Nanobody mutations against a Eubacteriales integrase core domain

The target was an integrase core domain from Eubacteriales: MHKKPINHKRVERIMQECCLFSKSCKKYICTTDSDHDELIADNLIDRDFTAEEPDSKMLSDTTVITTGQGKLYVAGILDLYGDMPVGIAMSTRNDKKLVMDAFDDMIMRGCGKPGCIIHSDRGSTYCATEYRQLISKHDFLCSMSRKGDCWDNAPMESFWGKMKSEWLSDKYDTIQQAKRDVYEYVWHFYPKERPHETFGYLTPDEFYRQGKNEV

Starting nanobody, numbered sequentially along the chain: QVQLQESGGGLVQAGGSLRLSCTASGRTDSIYDMGWFRQAPGKEREFVATVIWSSDFTDYADSVKGRFTISRDNAKNTVYLQMNSLKPEDTAVYYCAAAAGYGGYRPSYWDYWGQGTQVTVSS

The two are predicted to dock like this:
Amino acid sequence: MHKKPINHKRVERIMQECCLFSKSCKKYICTTDSDHDELIADNLIDRDFTAEEPDSKMLSDTTVITTGQGKLYVAGILDLYGDMPVGIAMSTRNDKKLVMDAFDDMIMRGCGKPGCIIHSDRGSTYCATEYRQLISKHDFLCSMSRKGDCWDNAPMESFWGKMKSEWLSDKYDTIQQAKRDVYEYVWHFYPKERPHETFGYLTPDEFYRQGKNEV
Amino acid sequence: QVQLQESGGGLVQAGGSLRLSCTASGRTDSIYDMGWFRQAPGKEREFVATVIWSSDFTDYADSVKGRFTISRDNAKNTVYLQMNSLKPEDTAVYYCAAAAGYGGYRPSYWDYWGQGTQVTVSS
């Protein structure tokens, strides 16, 4: 089941719509997180989603899946070189451990390098001291969106949207069923079977691996 | 290259238990998932169980849920399959598999395979 290739004007419109949607979606995520007393990092992305090599610029974000057994929170990390997922963690709790587990997953898979920018919104989990210390320990540069600015995380929001529309079921009875589908999408279907016109119809995994071999 | 060695198979009566183990050697720093598959005579290799290296996530084929338990000892690069309440239909050659990434539920997703260990469950 294949979708039509995405052109540049559609990508620009999606990013614009994501910004407008994010302002209306502050009620879901940003309003509760923006009032906390955690440290805020500078914005090192500033809407520049280009990456000339792998392991240099990454986006991070958390989404939620509702099941009959409750909510499943999914933290993911996307390498902007090829829009390649490089780390994931899932939990019934939306806390600092979740985002730290996703970062650890990425590191254990051999992704990222010193100087890599990792960008998030200003959510309380991403502002946690322990998460910031973990990033610094690996010599990553922490980046965060400005308050109310949805543009800097648009590719990650697009990734979640595709996962939910293309792969996930409308309804899950259990947390386990949801986890199974997320793992299959993130680690197999999306990176290895889903071609993208932007990358010459290479899959994200093919594009990402070519970059690792050339550099 | 990565080498996988299974052990623990054998003959057991229905209702009995066996514990399989599989040890990885070689370039194990590139292995992220390990799992178990099985193949009965004249049938295709089928998924049994998986464990993801960086989490507590485990999953099982419906036919073995509640009876089999997969676990992993990362320090020893070893995965275990505890098989309880064995039935004659569990008779098969059991294969350990490993993936340099996500292994999943299909044999084609897995990069490395052991030579297999026979499990025979008598009535």

All structures and binding effects here were computed rather than measured.

1. The first variant, p.Tyr102Val+p.Tyr109Asp, changed the binder's CDR3. Tyr102 had rested against target Tyr183, Glu184, Trp187 and His188 and hydrogen-bonded to Glu184, while Tyr109 also leaned on His188. The variant was predicted to be strongly affinity-lowering. No reliable binding pose emerged. Losing aromatic cover over this helical patch was the likely cause, though the mutations could not be judged separately. The starting design remained the baseline.

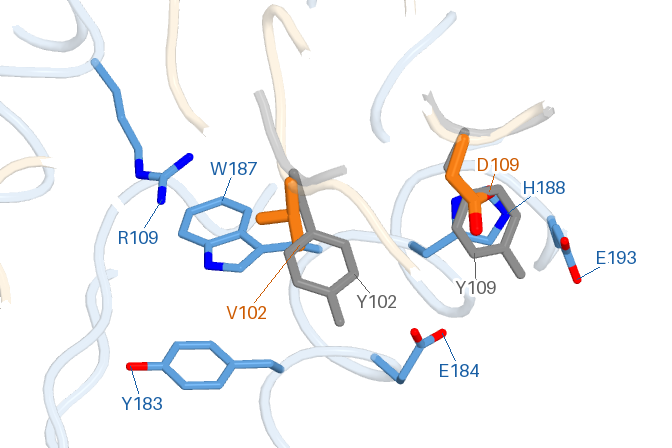
The p.Tyr102Val+p.Tyr109Asp variant is overlaid on the baseline pose, with old side chains gray, new ones orange and target residues, including Tyr183, Glu184, Trp187 and His188, blue. The close-ups each come from a single predicted structure, whose polar contacts are dashed; a bond that most other predictions lack is treated as absent in the text.

2. Next, p.Ala100Glu put an acid at a CDR3 position with no consistent target contact. Predicted affinity declined, and the baseline stayed. Glu100 found no steady partner either, but the pose shifted. Binder Tyr102 traded its hydrogen bond to target Glu184 for packing and a hydrogen bond with target Arg109, and the backbone of binder Tyr60 bonded to target Arg180. The cost was probably indirect, arising from that repositioning.

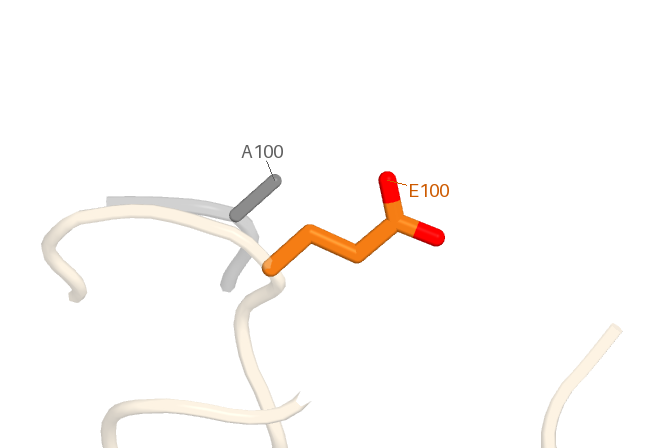
The p.Ala100Glu site is shown, with no target residue near enough to draw.

3. The mutation p.Gly104Asn added a side chain where CDR3 had only grazed target Glu184. The computed verdict for binding was severe impairment, so it was dropped. There was no trustworthy pose to inspect, but glycine may have allowed a backbone turn or close approach that asparagine could not.

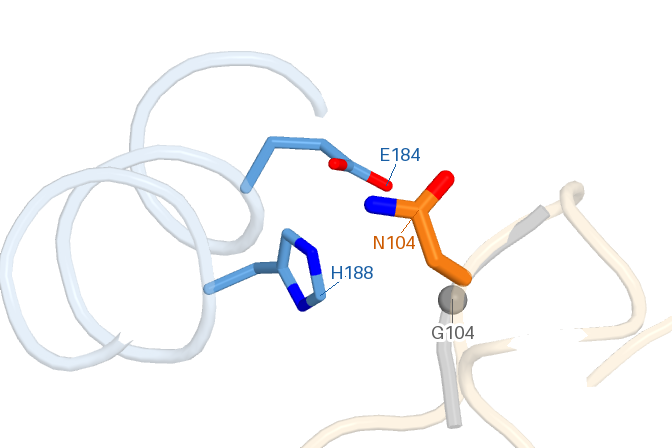
Here p.Gly104Asn is overlaid on the baseline pose beside target Glu184 and His188.

4. In CDR2, p.Asp59Ala removed a carboxylate that hydrogen-bonded to target Gln176 and formed a salt bridge with target Arg180. So here was the deal: it was predicted to bind far worse, and Asp59 stayed. The variant had no convincing pose. Alanine can make neither interaction, which suggested that this polar pairing anchored the binder.

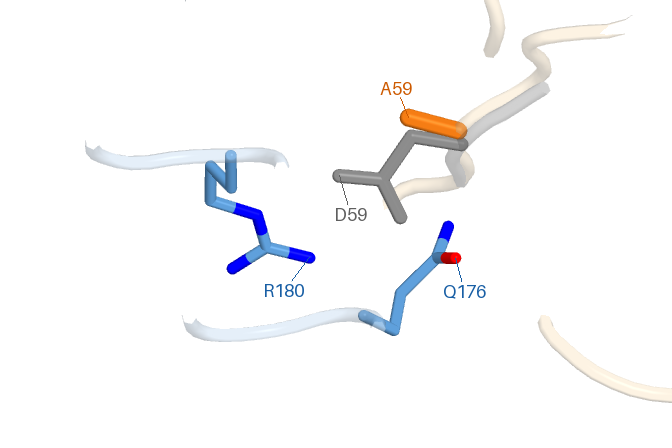
The p.Asp59Ala mutation is overlaid on the baseline pose with target Gln176 and Arg180.

5. The pair p.Ala100Glu+p.Tyr105Arg revisited the noncontacting Ala100 and replaced a CDR3 tyrosine that lay against target Arg180 and Glu184. It was annotated as affinity-enhancing in the prediction and became the baseline. Glu100 brushed target Trp187, and Arg105 packed against Arg180 despite their like charges. In CDR1, Tyr32 gave up its packing and hydrogen bond with target Arg109, instead bonding to target Asp105 and contacting both Asp105 and Trp187. Binder Trp53 lost touch with target Met108. Since p.Ala100Glu alone had hurt, Arg105 apparently made the difference in that background, although it was never tried by itself. The rearranged contacts may have outweighed the charge repulsion.

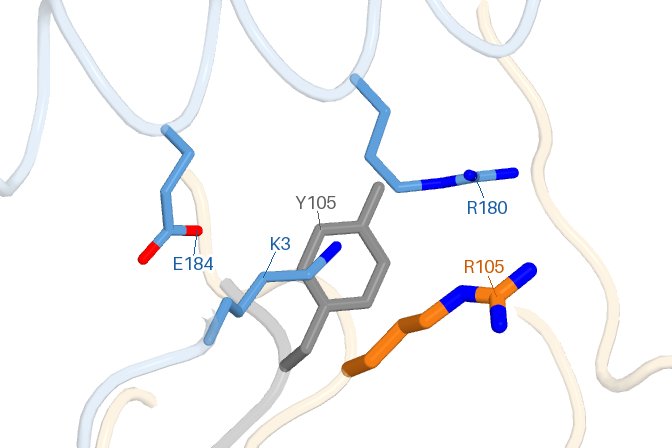
The p.Tyr105Arg mutation is shown with target Lys3, Arg180 and Glu184.

6. On the new baseline, p.Arg106Gly removed a CDR3 side chain that only skimmed target Glu184. Modelled affinity declined sharply, and the mutation was discarded. No dependable pose remained. So faint a contact hardly explained the loss, and glycine may instead have made the loop too flexible.

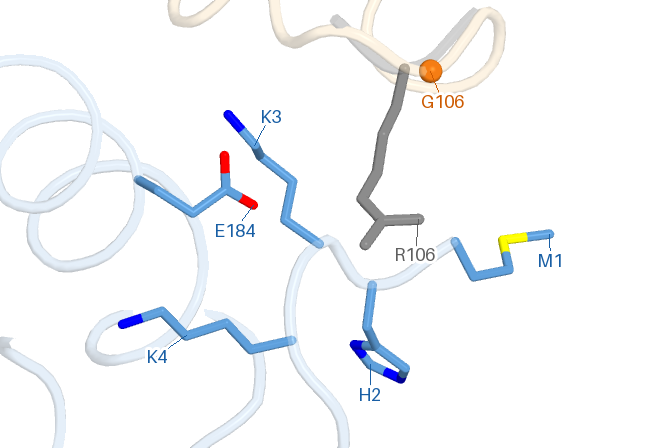
Here p.Arg106Gly is overlaid on the baseline pose near target Glu184 and Met1 through Lys4.

7. The mutation p.Ile52Leu swapped isomers at a CDR2 position touching target Tyr183. The predicted verdict for binding was improvement, and Leu52 joined the baseline. It touched the same tyrosine, so no new partner explained the gain. Moving the side chain's branch point outward may have let it fit the ring more comfortably.

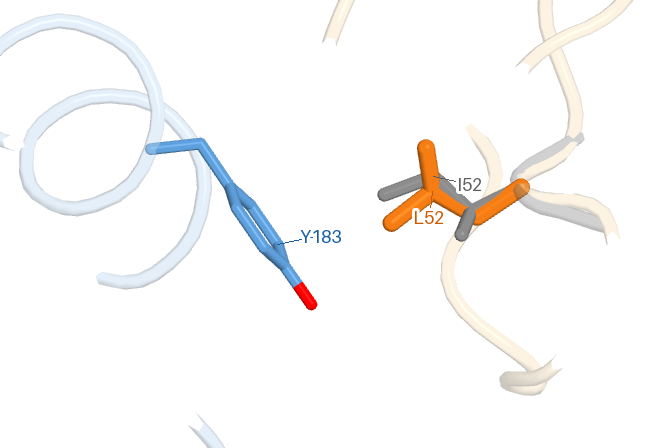
The p.Ile52Leu mutation is shown beside target Tyr183.

8. With p.Asp59Trp, a bulky aromatic replaced the binder aspartate that hydrogen-bonded to target Gln176 and sat against target Arg180 in a salt bridge. The upshot was much weaker predicted binding, leaving the baseline unchanged. The variant could not be placed with confidence. Tryptophan can stack on arginine, but like alanine it lacks a carboxylate, which was probably what this site needed.

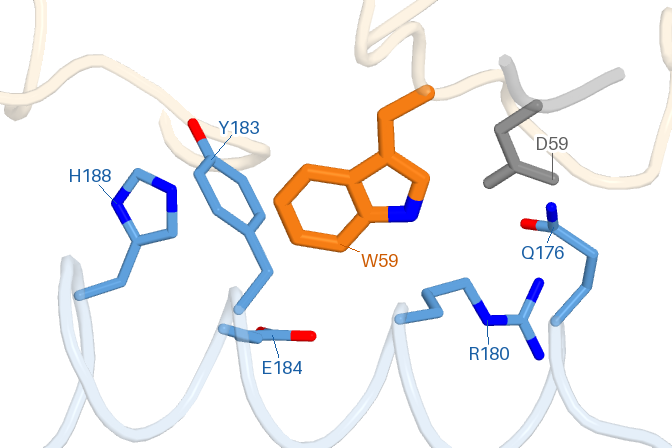
The p.Asp59Trp mutation is shown with target residues including Gln176, Arg180 and Tyr183.

9. The variant p.Phe57Ser+p.Tyr109Asn made aromatic positions smaller and more polar. Phe57 in CDR2 had contacted target Gln176, Lys179, Arg180 and Tyr183, and Tyr109 in CDR3 had contacted target His188. The prediction classed it as strongly affinity-lowering, and it was set aside. No credible pose was found. Lost ring packing was a plausible cause, but either mutation or both could have been responsible.

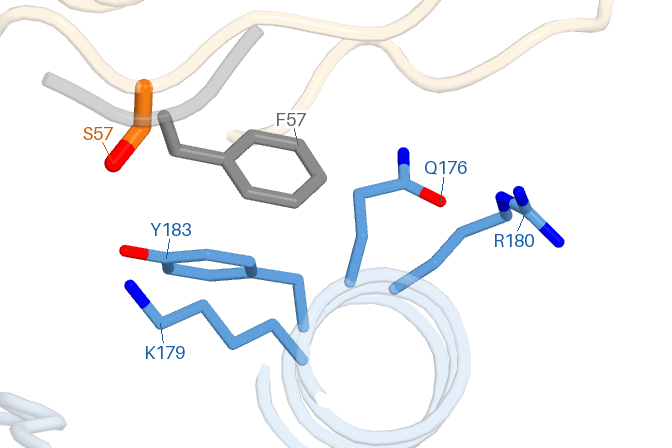
Here p.Phe57Ser is overlaid on the baseline pose with target Gln176, Lys179, Arg180 and Tyr183.

10. The single mutation p.Tyr109Ala removed the binder ring resting on target His188. Predicted affinity fell steeply, so Tyr109 was retained. The variant lacked a reliable pose. This isolated a position previously changed only in pairs, and suggested that the tyrosine was needed to cover His188, support the shape of CDR3, or both.

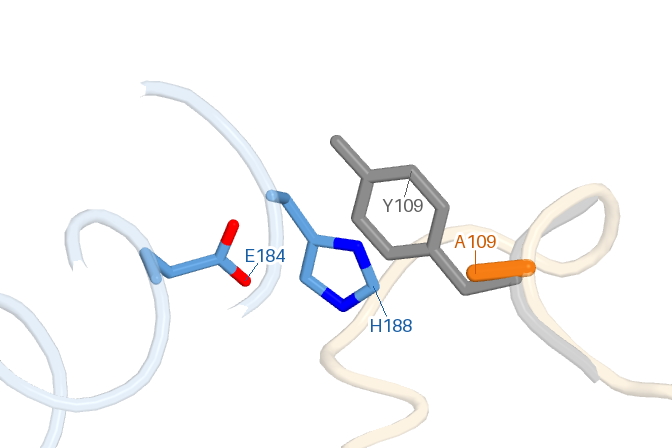
The p.Tyr109Ala mutation is overlaid on the baseline pose beside target Glu184 and His188.

11. The pair p.Tyr32His+p.Leu52Phe altered CDR1 and CDR2 together. Tyr32 had hydrogen-bonded to target Asp105 and packed against Asp105, Met108 and Trp187, while Leu52 met target Tyr183. The computed verdict was a large impairment of binding, and neither mutation was kept. The pose was too uncertain to assign contacts. Histidine may have been too short to reach Asp105, or phenylalanine too bulky beside Tyr183, but the effects were not separated.

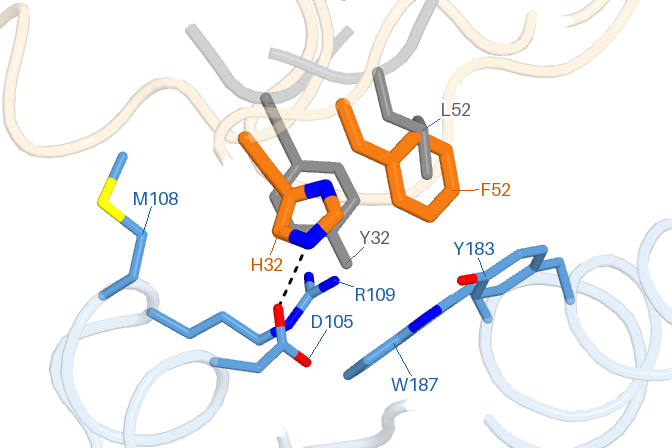
The p.Tyr32His+p.Leu52Phe variant is shown with target Asp105, Met108, Arg109, Tyr183 and Trp187.

12. In CDR2, p.Ser55Gln lengthened a polar residue that made only glancing contact with target Tyr183. Here was the deal with this one: it was predicted to bind better, and it became the baseline. Gln55 hydrogen-bonded to target Asp105 and Tyr183 and to the backbone of Ile88 in a target strand. Its amide, both a donor and an acceptor, probably reached partners too distant for serine.

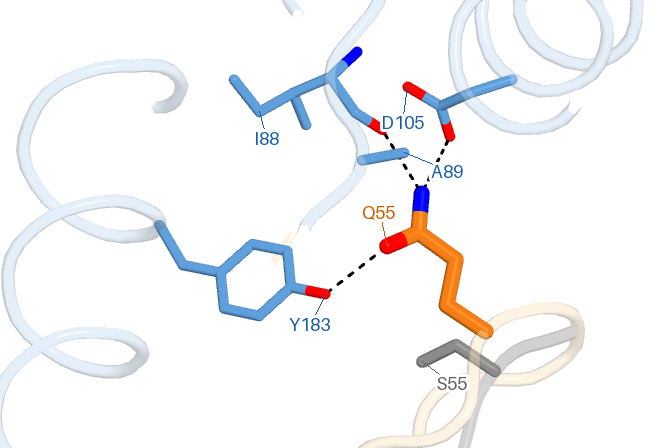
The p.Ser55Gln mutation is shown with target Ile88, Ala89, Asp105 and Tyr183.

13. The mutation p.Phe57Glu put an acid in place of the binder ring lying across target Gln176, Lys179 and Tyr183. It was predicted to be heavily affinity-lowering and was not carried forward. No well-defined pose emerged. Any attraction to Lys179 apparently could not replace broad nonpolar packing, consistent with the earlier pair containing Ser57.

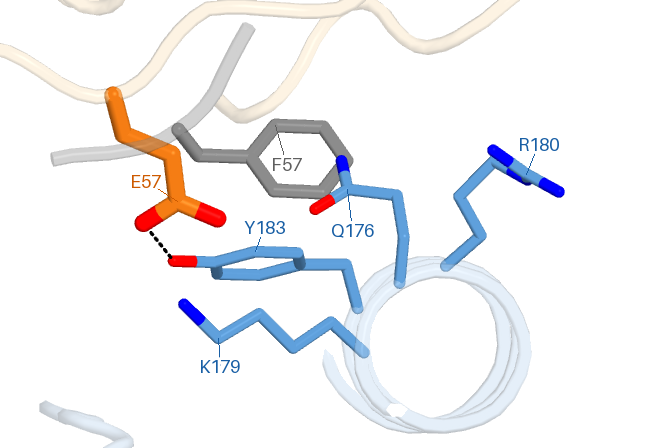
The p.Phe57Glu mutation is shown with target Gln176, Lys179, Arg180 and Tyr183.

14. Back in CDR3, p.Gly101Glu replaced a glycine that lightly touched target Trp187. Computed affinity held roughly steady, and the baseline kept Gly101. Glu101 packed against Trp187 and formed salt bridges with target Lys192 and Arg209. Binder Gln55 and Phe57 gained packing with target Tyr183 and Arg180, respectively, and the backbone of binder Asp56 bonded to target Lys179. Binder Tyr32 lost a contact with target Arg109 that it had regained by this stage. The added contacts brought no clear benefit, perhaps because stripping water from charged groups offset their attraction.

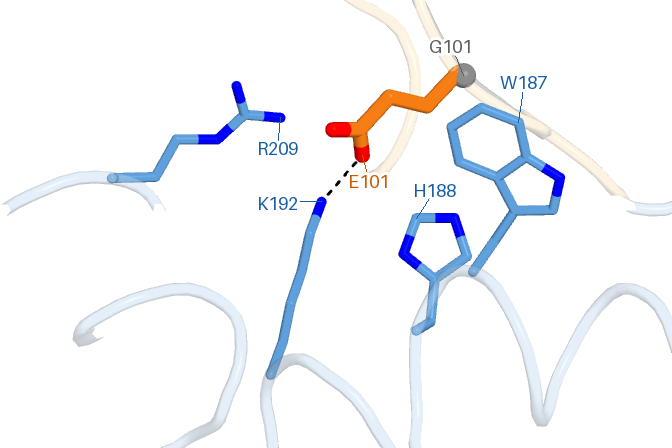
The p.Gly101Glu mutation is shown with target Trp187, His188, Lys192 and Arg209.

15. The mutation p.Arg106Ser replaced the CDR3 arginine, which by now formed a salt bridge with target Glu184. The predicted verdict for binding was essentially no change, and Arg106 stayed. Ser106 made no lasting target contact, so the bridge appeared dispensable. That supported the idea that glycine here had disturbed the loop's backbone, although the two variants came from different baselines.

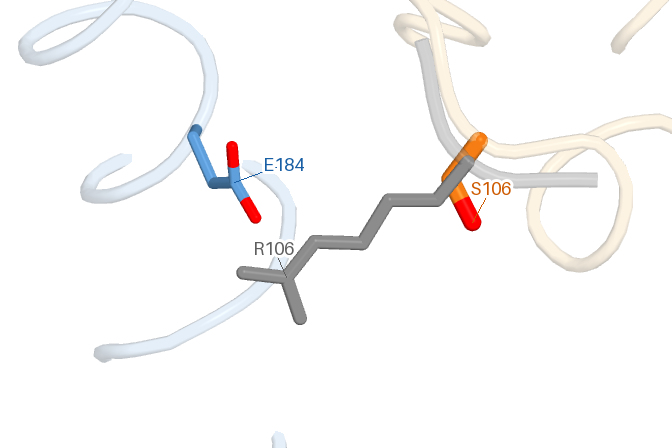
The p.Arg106Ser mutation is shown with target Glu184.

The best design overall was p.Ile52Leu+p.Ser55Gln+p.Ala100Glu+p.Tyr105Arg. It had a confidently modelled interface and was predicted to bind far better than the starting nanobody.

Final sequence: QVQLQESGGGLVQAGGSLRLSCTASGRTDSIYDMGWFRQAPGKEREFVATVLWSQDFTDYADSVKGRFTISRDNAKNTVYLQMNSLKPEDTAVYYCAAAEGYGGRRPSYWDYWGQGTQVTVSS

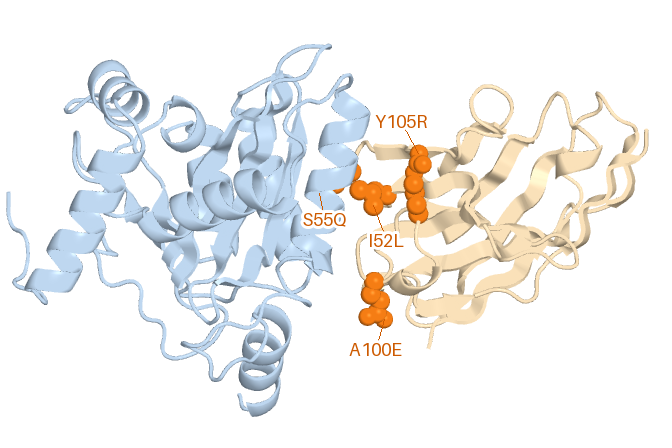
The whole final complex is shown with the target pale blue, the binder pale orange and side chains differing from the start as orange spheres.

On this mostly helical site, the predictions favored a CDR2 that combined nonpolar packing with well-placed polar groups. That meant an aromatic Phe57 across target Gln176, Lys179 and Tyr183, an aliphatic Leu52 against Tyr183, and an acidic Asp59 paired with target Gln176 and Arg180. They also favored the long amide of Gln55, which reached target Ile88, Asp105 and Tyr183.

In the other loops, the favored design kept its tyrosines: Tyr32 at target Asp105, Met108, Arg109 and Trp187, Tyr102 along target Tyr183, Glu184, Trp187 and His188, and Tyr109 at Glu184 and His188. Only Tyr109 among these was tested alone. Binder Glu100 and Arg105 were favored as a pair.

The predictions argued against removing the binder's acid at position 59, replacing its rings at 57 or 109 with small or charged residues, or putting asparagine at 104 or glycine at 106. Salt bridges from positions 101 and 106 made little computed difference, so preserving aromatic packing and loop shape looked more useful than adding charge pairs there.